# Refining a minibinder against a RidA family protein

The target is a RidA family protein from Flavobacterium. Its binding site combines an exposed strand, the helix beside it and nearby loops. The binder is a 94-residue miniprotein.

Target sequence: MDLKAQTIATFQNLERQLQNCNATFKDVVKMNTYIVNFNPEMDLPIFRKVRKHFLGNENYPASTLVGIQSLGRKEWLIEIEAIAVVQ

Starting binder: GPLRRVILLIKTRGIRAGIEVEVPADDYVVEMSASYDPRRLSRELVARVRDARDRDRVVAEARIRIRGADIDITIVNEPPERIRFRVEAEIDDN

In silico complex, binder last:
């Protein structure tokens, strides 16, 4: 499963986790993204396109994206952390 | 008073984990953090609840530690009766 597929699946699962908490991506205030062996020229357009699909075009959370050497298994290419606040 | 929910989530292909905290917003502050130890390839999610009028006082705390596919959940302090933690962690398919 390539980076685009894993990114889509990751956002789909985060959406479900948020929905289980009666929240949406609009409630997210911070997002950290870690991409294995990050190549900005190749990987950033992929990430931005998928993110726009799920989060839209305004009121994005505070965001950090960094490259890392590896995750817990070699087939894992992306990890996303999110903090949401609901009042 | 009004309630505030704070949710910390992490997702990778093989792991889904999260901490949800609900507190009376006037009485408590929720601190969320995630740390990464690159030597151990481990993540730790921490939710701490602090007294809004005495920020040095931690009244409740929950942790999820993830190393590879191993997940440990710890509730360090039992929360006061008006504070709710929901802690979930799941390993996806191999």

All structures and binding outcomes here are computer predictions, judged by how a model scores the interface, and none is measured.

The binder's first strand pairs with the target strand, making backbone hydrogen bonds to target I80, A82, A84 and V86. Each design adds replacements to the reference, the best binder so far, and is compared with it. Replacements always refer to binder residues.

## Design 1: L9->P + R16->S

With L9->P + R16->S, the design is far inferior by the score. Binder L9 originally rests against target L14, Q17 and L18 and pairs with the A82 backbone, while binder R16 lies by target Q17. The variant has no reliable predicted placement. Proline may disturb the strand, but the two replacements cannot be separated here.

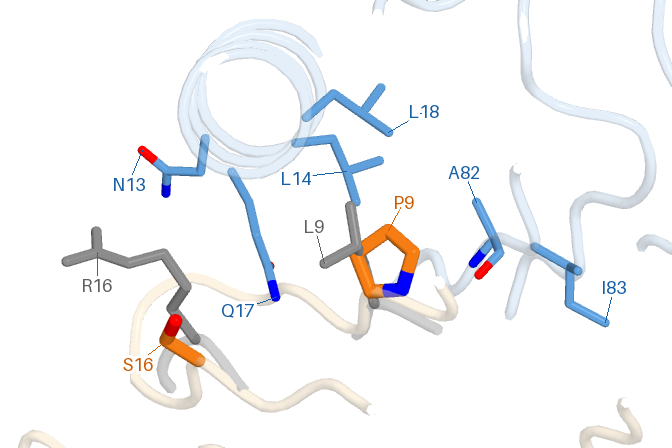
L9->P + R16->S near target L14, Q17, L18 and A82, with old side chains gray, new ones orange and target residues blue. These views use one predicted model apiece and draw its polar contacts as dashes; some don't hold up in repeat predictions, and the text doesn't count them.

## Design 2: V6->L

V6->L is inferior by the score. On the first strand, valine only grazes target I83, A84 and V85, whereas leucine settles against V85. However, hydrogen bonds from binder R5 and T12 to the backbone of target N22 and I78 disappear, suggesting that the longer side chain unsettles the strand.

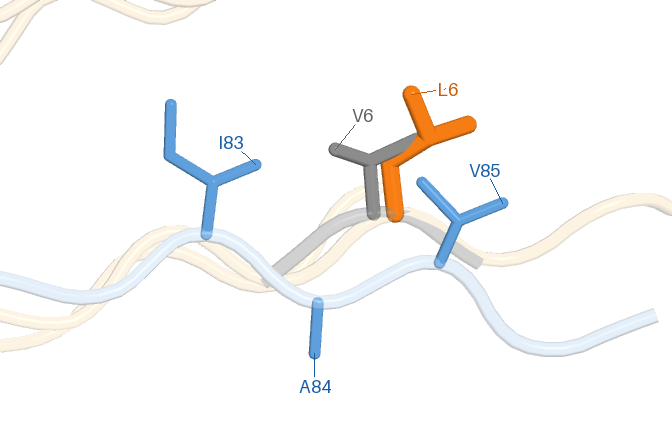
V6->L beside target I83, A84 and V85.

## Design 3: R5->L

The score ranks R5->L as inferior. Near the start of the first strand, arginine hydrogen-bonds to the backbone of target C21 and N22 and pairs with V86. Leucine has no side-chain donor and contacts target Q87 instead. The binder shifts and its strand pairing rearranges, so arginine probably helps set the alignment.

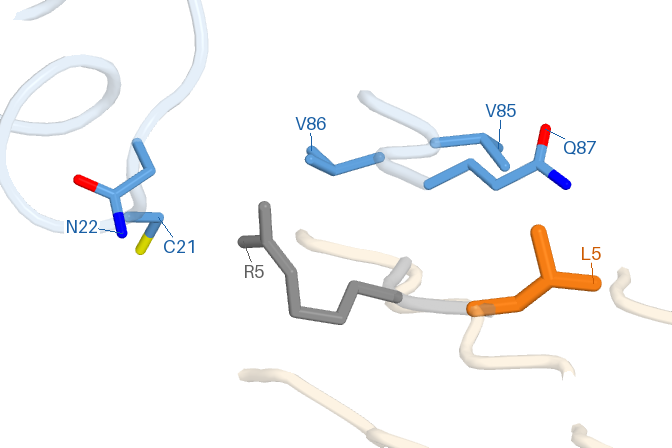
R5->L among target C21, N22, V86 and Q87.

## Design 4: R43->L

R43->L also gives an inferior design by the score. From the fourth strand, arginine forms salt bridges with target E79 and E81 and a hydrogen bond with Y34. Leucine merely touches E79, which likely leaves this acidic patch short of a charged partner.

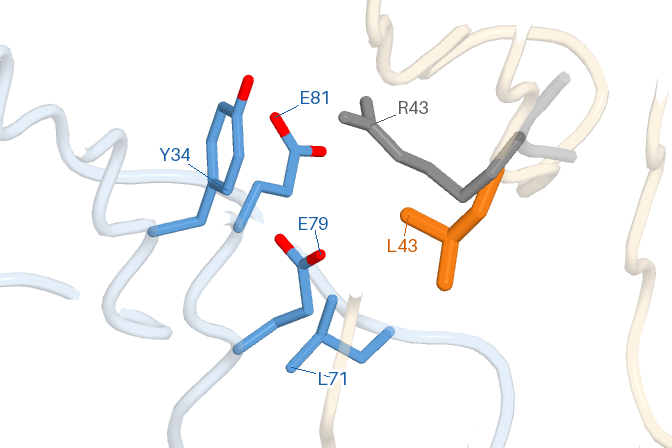
R43->L facing target Y34, E79 and E81.

## Design 5: K11->Q

K11->Q is superior by the score and becomes the reference. Both residues, at the end of the first strand, contact target T10, N13 and L14 and pair with the I80 backbone. Binder T12 loses its hydrogen bond to target I78. The contacts do not explain the gain, though a neutral amide may be easier to bury here than a charge.

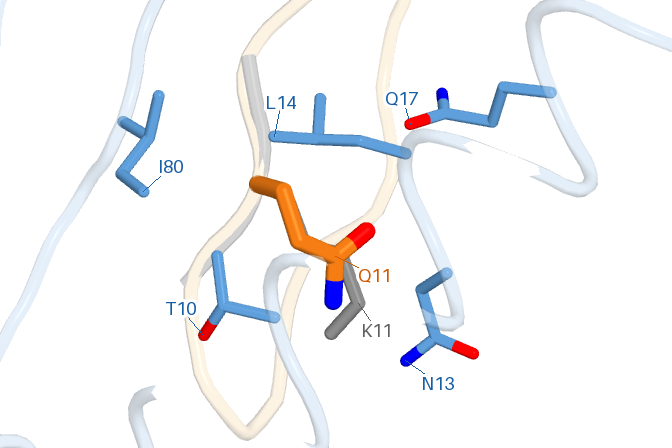
K11->Q next to target T10, N13, L14 and I80.

## Design 6: L9->P

On its own, L9->P is inferior by the score. Proline keeps target L14 and Q17 and a backbone bond to A82, but no longer reaches L18. Its short ring and missing amide hydrogen probably suit this paired strand poorly.

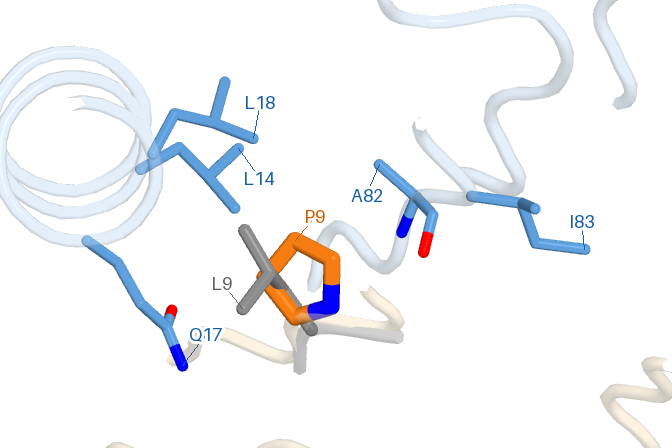
L9->P against target L14, Q17, L18 and A82.

## Design 7: R5->G + L9->I

The pair R5->G + L9->I is far inferior by the score. Isoleucine preserves leucine's contacts, while glycine keeps only the backbone pairing with target V86, giving up the bonds to C21 and N22. Position 5 is the likelier cause, although isoleucine is never tested alone.

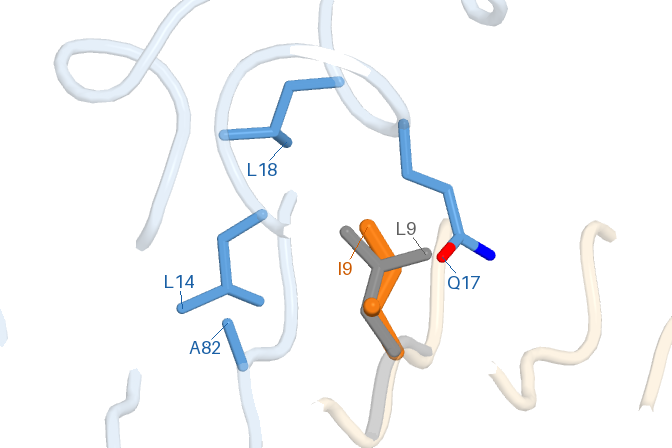
L9->I with target L14, Q17, L18 and A82.

## Design 8: R13->N + L41->A

By the score, R13->N + L41->A is inferior. In the loop after the first strand, arginine lies against target Q6 and W76, whereas asparagine only brushes its surroundings. On the fourth strand, L41 has no consistent target contact and alanine just skims target G72. The shorter reach at position 13 may be the main cost.

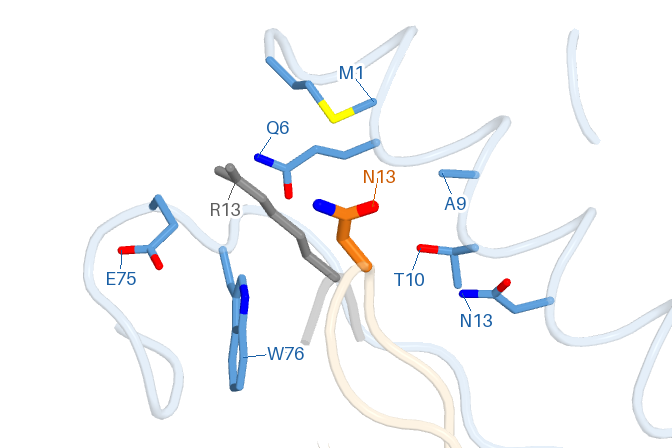
R13->N near target M1, Q6 and W76.

## Design 9: D93->Y

D93->Y proves superior by the score and is carried forward. In the binder's tail, aspartate forms a salt bridge with target R73. Tyrosine trades this for contact with both R73 and W76. An aromatic ring covering those broad side chains may be worth more than an exposed ion pair.

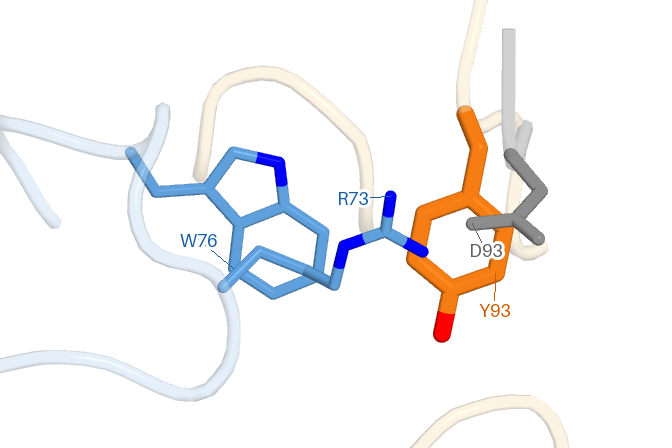
D93->Y alongside target R73 and W76.

## Design 10: R5->H

R5->H leaves the design far inferior by the score. Histidine retains the contact and pairing with target V86 but loses the hydrogen bonds to C21 and N22, as leucine and glycine do. This position seems to need arginine's length as well as its donors.

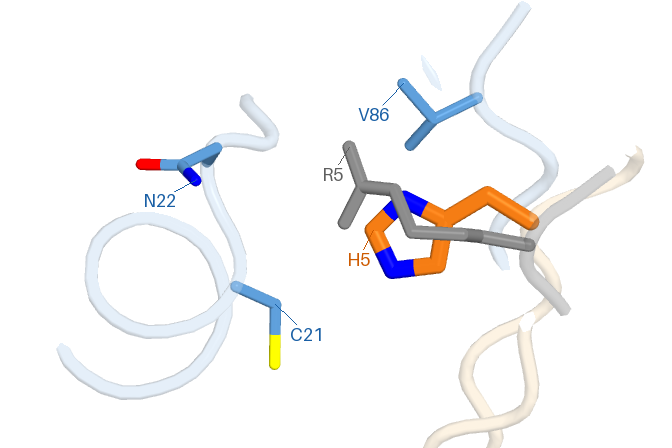
R5->H by target C21, N22 and V86.

## Design 11: T12->H + A34->V

The score places T12->H + A34->V below the reference, as an inferior design. Histidine in the loop adds target W76 to threonine's contact with E79. Valine on the third strand presses against target E81, which alanine hardly reaches. These added contacts do not account for the decline, and neither replacement is isolated.

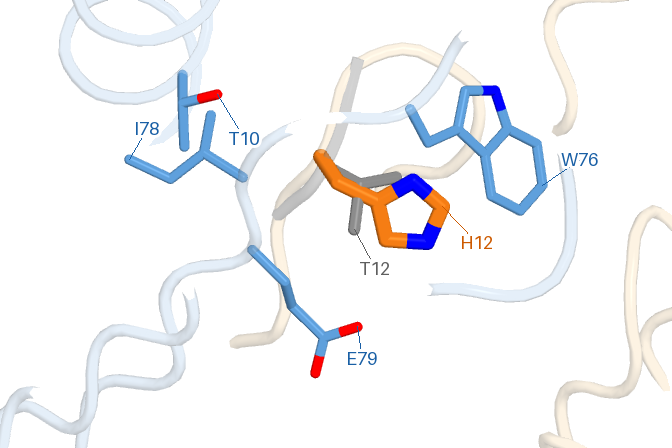
T12->H near target W76, I78 and E79.

## Design 12: L9->P

Applied to the reference that now carries Y93, L9->P is far inferior by the score. Proline again loses target L18, and binder R5 loses its bond to target N22. The repeat supports the idea that proline fits this strand badly.

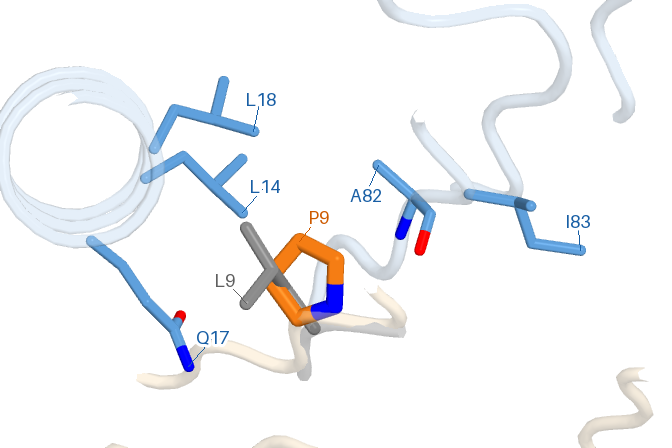
L9->P opposite target L14, Q17, L18 and A82.

## Design 13: R13->N

Alone, R13->N is far inferior by the score. In this reference arginine spans target M1, Q6 and W76, and asparagine keeps only M1 and Q6. Binder T12 picks up W76, apparently without compensating, while binder Q11 loses target T10. A long side chain appears to matter in this loop.

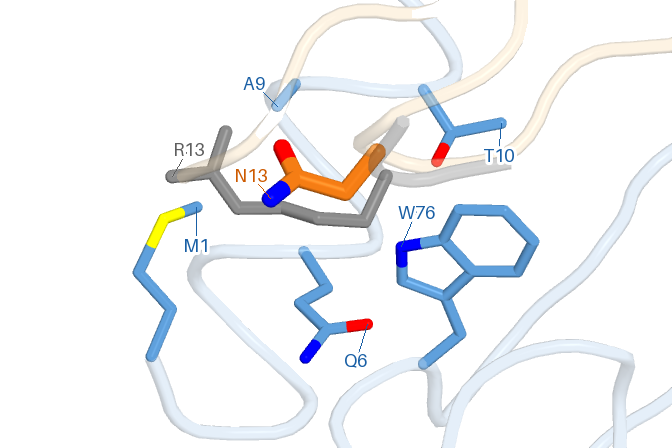
R13->N among target M1, Q6, T10 and W76.

## Design 14: Y36->R

With Y36->R, the design is superior by the score and takes over as the reference. Tyrosine on the third strand has no lasting target contact. Arginine lies against target Y34 and forms salt bridges with E79 and E81. Although binder R43 gives up its bridge to E81, the acidic patch seems to favor another positive charge.

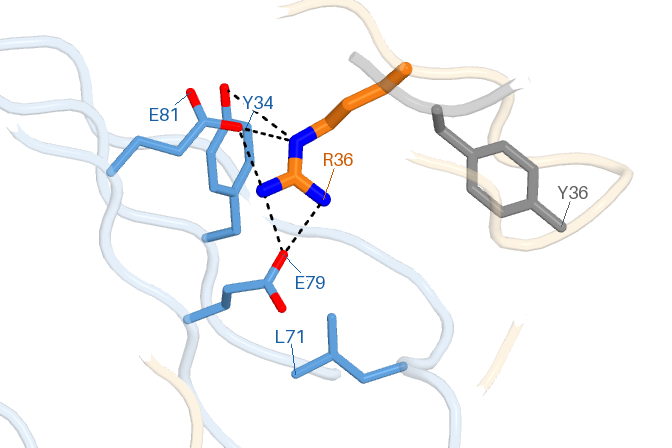
Y36->R facing target Y34, E79 and E81.

## Design 15: L9->F

L9->F is far inferior by the score. Phenylalanine keeps leucine's partners and adds side-chain contact with target A82. Yet binder I7, Q11 and R13 lose contact with target A84, T10 and M1, respectively. The ring may be too bulky, prying its neighbors away.

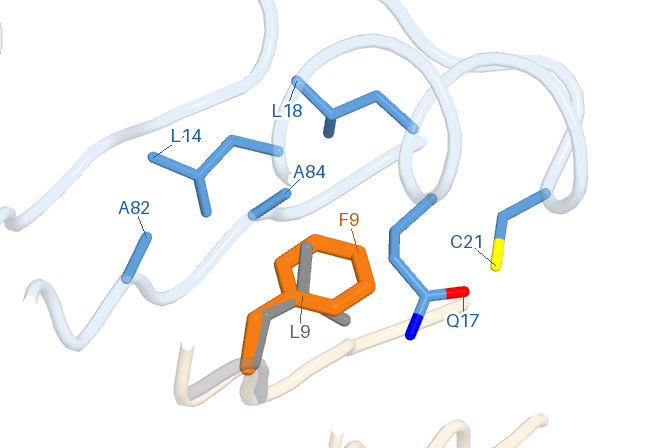
L9->F amid target L14, Q17, L18 and A82.

## Design 16: L8->F + I10->Q

Together, L8->F + I10->Q are superior by the score, and both enter the reference. On the first strand, phenylalanine extends leucine's contact with target I83 to E81. Glutamine gives up isoleucine's contact with target E79 but hydrogen-bonds to E81. Binder Q11 also bonds to target Q17, and binder P38 and L41 reach target L71 and G72. Wider coverage and a polar partner for E81 could both help, and their contributions cannot be separated.

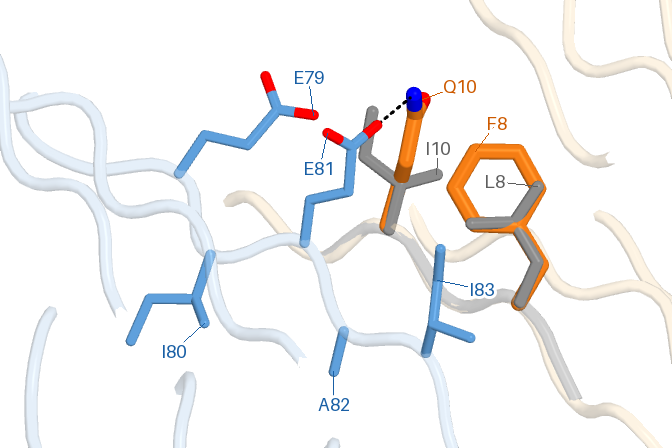
L8->F + I10->Q over target E79, E81 and I83.

## Design 17: R36->Y

The reversion R36->Y is inferior by the score. Tyrosine loses arginine's contact with target Y34 and its salt bridges to E79 and E81. Binder P38 and L41 also leave target L71 and G72. Arginine's predicted benefit therefore holds in the newer background.

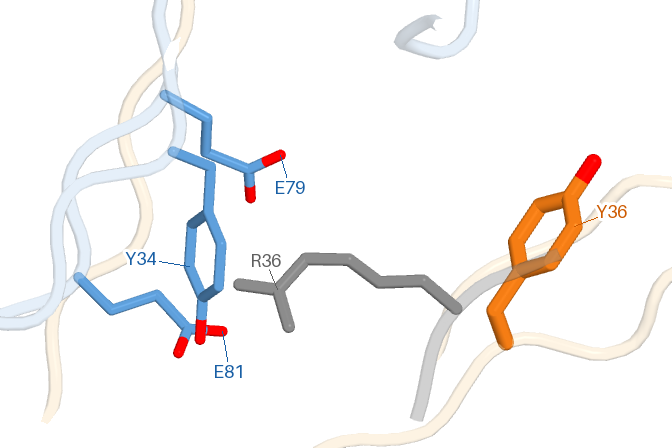
R36->Y beside target Y34, E79 and E81.

## The final binder

Design 16 is the best overall, carrying L8->F + I10->Q + K11->Q + Y36->R + D93->Y. It is far superior to the start by the score, and its interface is predicted with confidence.

Final sequence: GPLRRVIFLQQTRGIRAGIEVEVPADDYVVEMSASRDPRRLSRELVARVRDARDRDRVVAEARIRIRGADIDITIVNEPPERIRFRVEAEIDYN

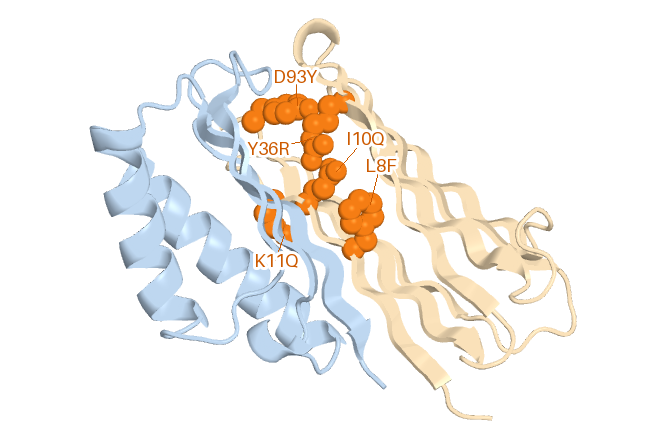
The final complex, with the target pale blue, the binder pale orange and the side chains changed from the start as orange spheres.

## What this target wants

The predictions favor a binder strand paired along target I80 to V86. Binder position 5 prefers arginine, which reaches the backbone of target C21 and N22. Position 9 prefers leucine, a medium-sized aliphatic residue against target L14 and L18, and position 11 prefers neutral glutamine to lysine.

Around target Y34, E79 and E81, the predictions favor arginines at binder positions 36 and 43, with F8 and Q10 supported as a pair. Near target W76, they favor a long arginine at binder position 13 and an aromatic tyrosine at 93.

They disfavor proline or phenylalanine at binder position 9, leucine at 6, and shortening or neutralizing the arginines at 5, 13, 36 and 43. An extra contact at one position does not ensure better predicted binding, especially when neighboring residues lose theirs.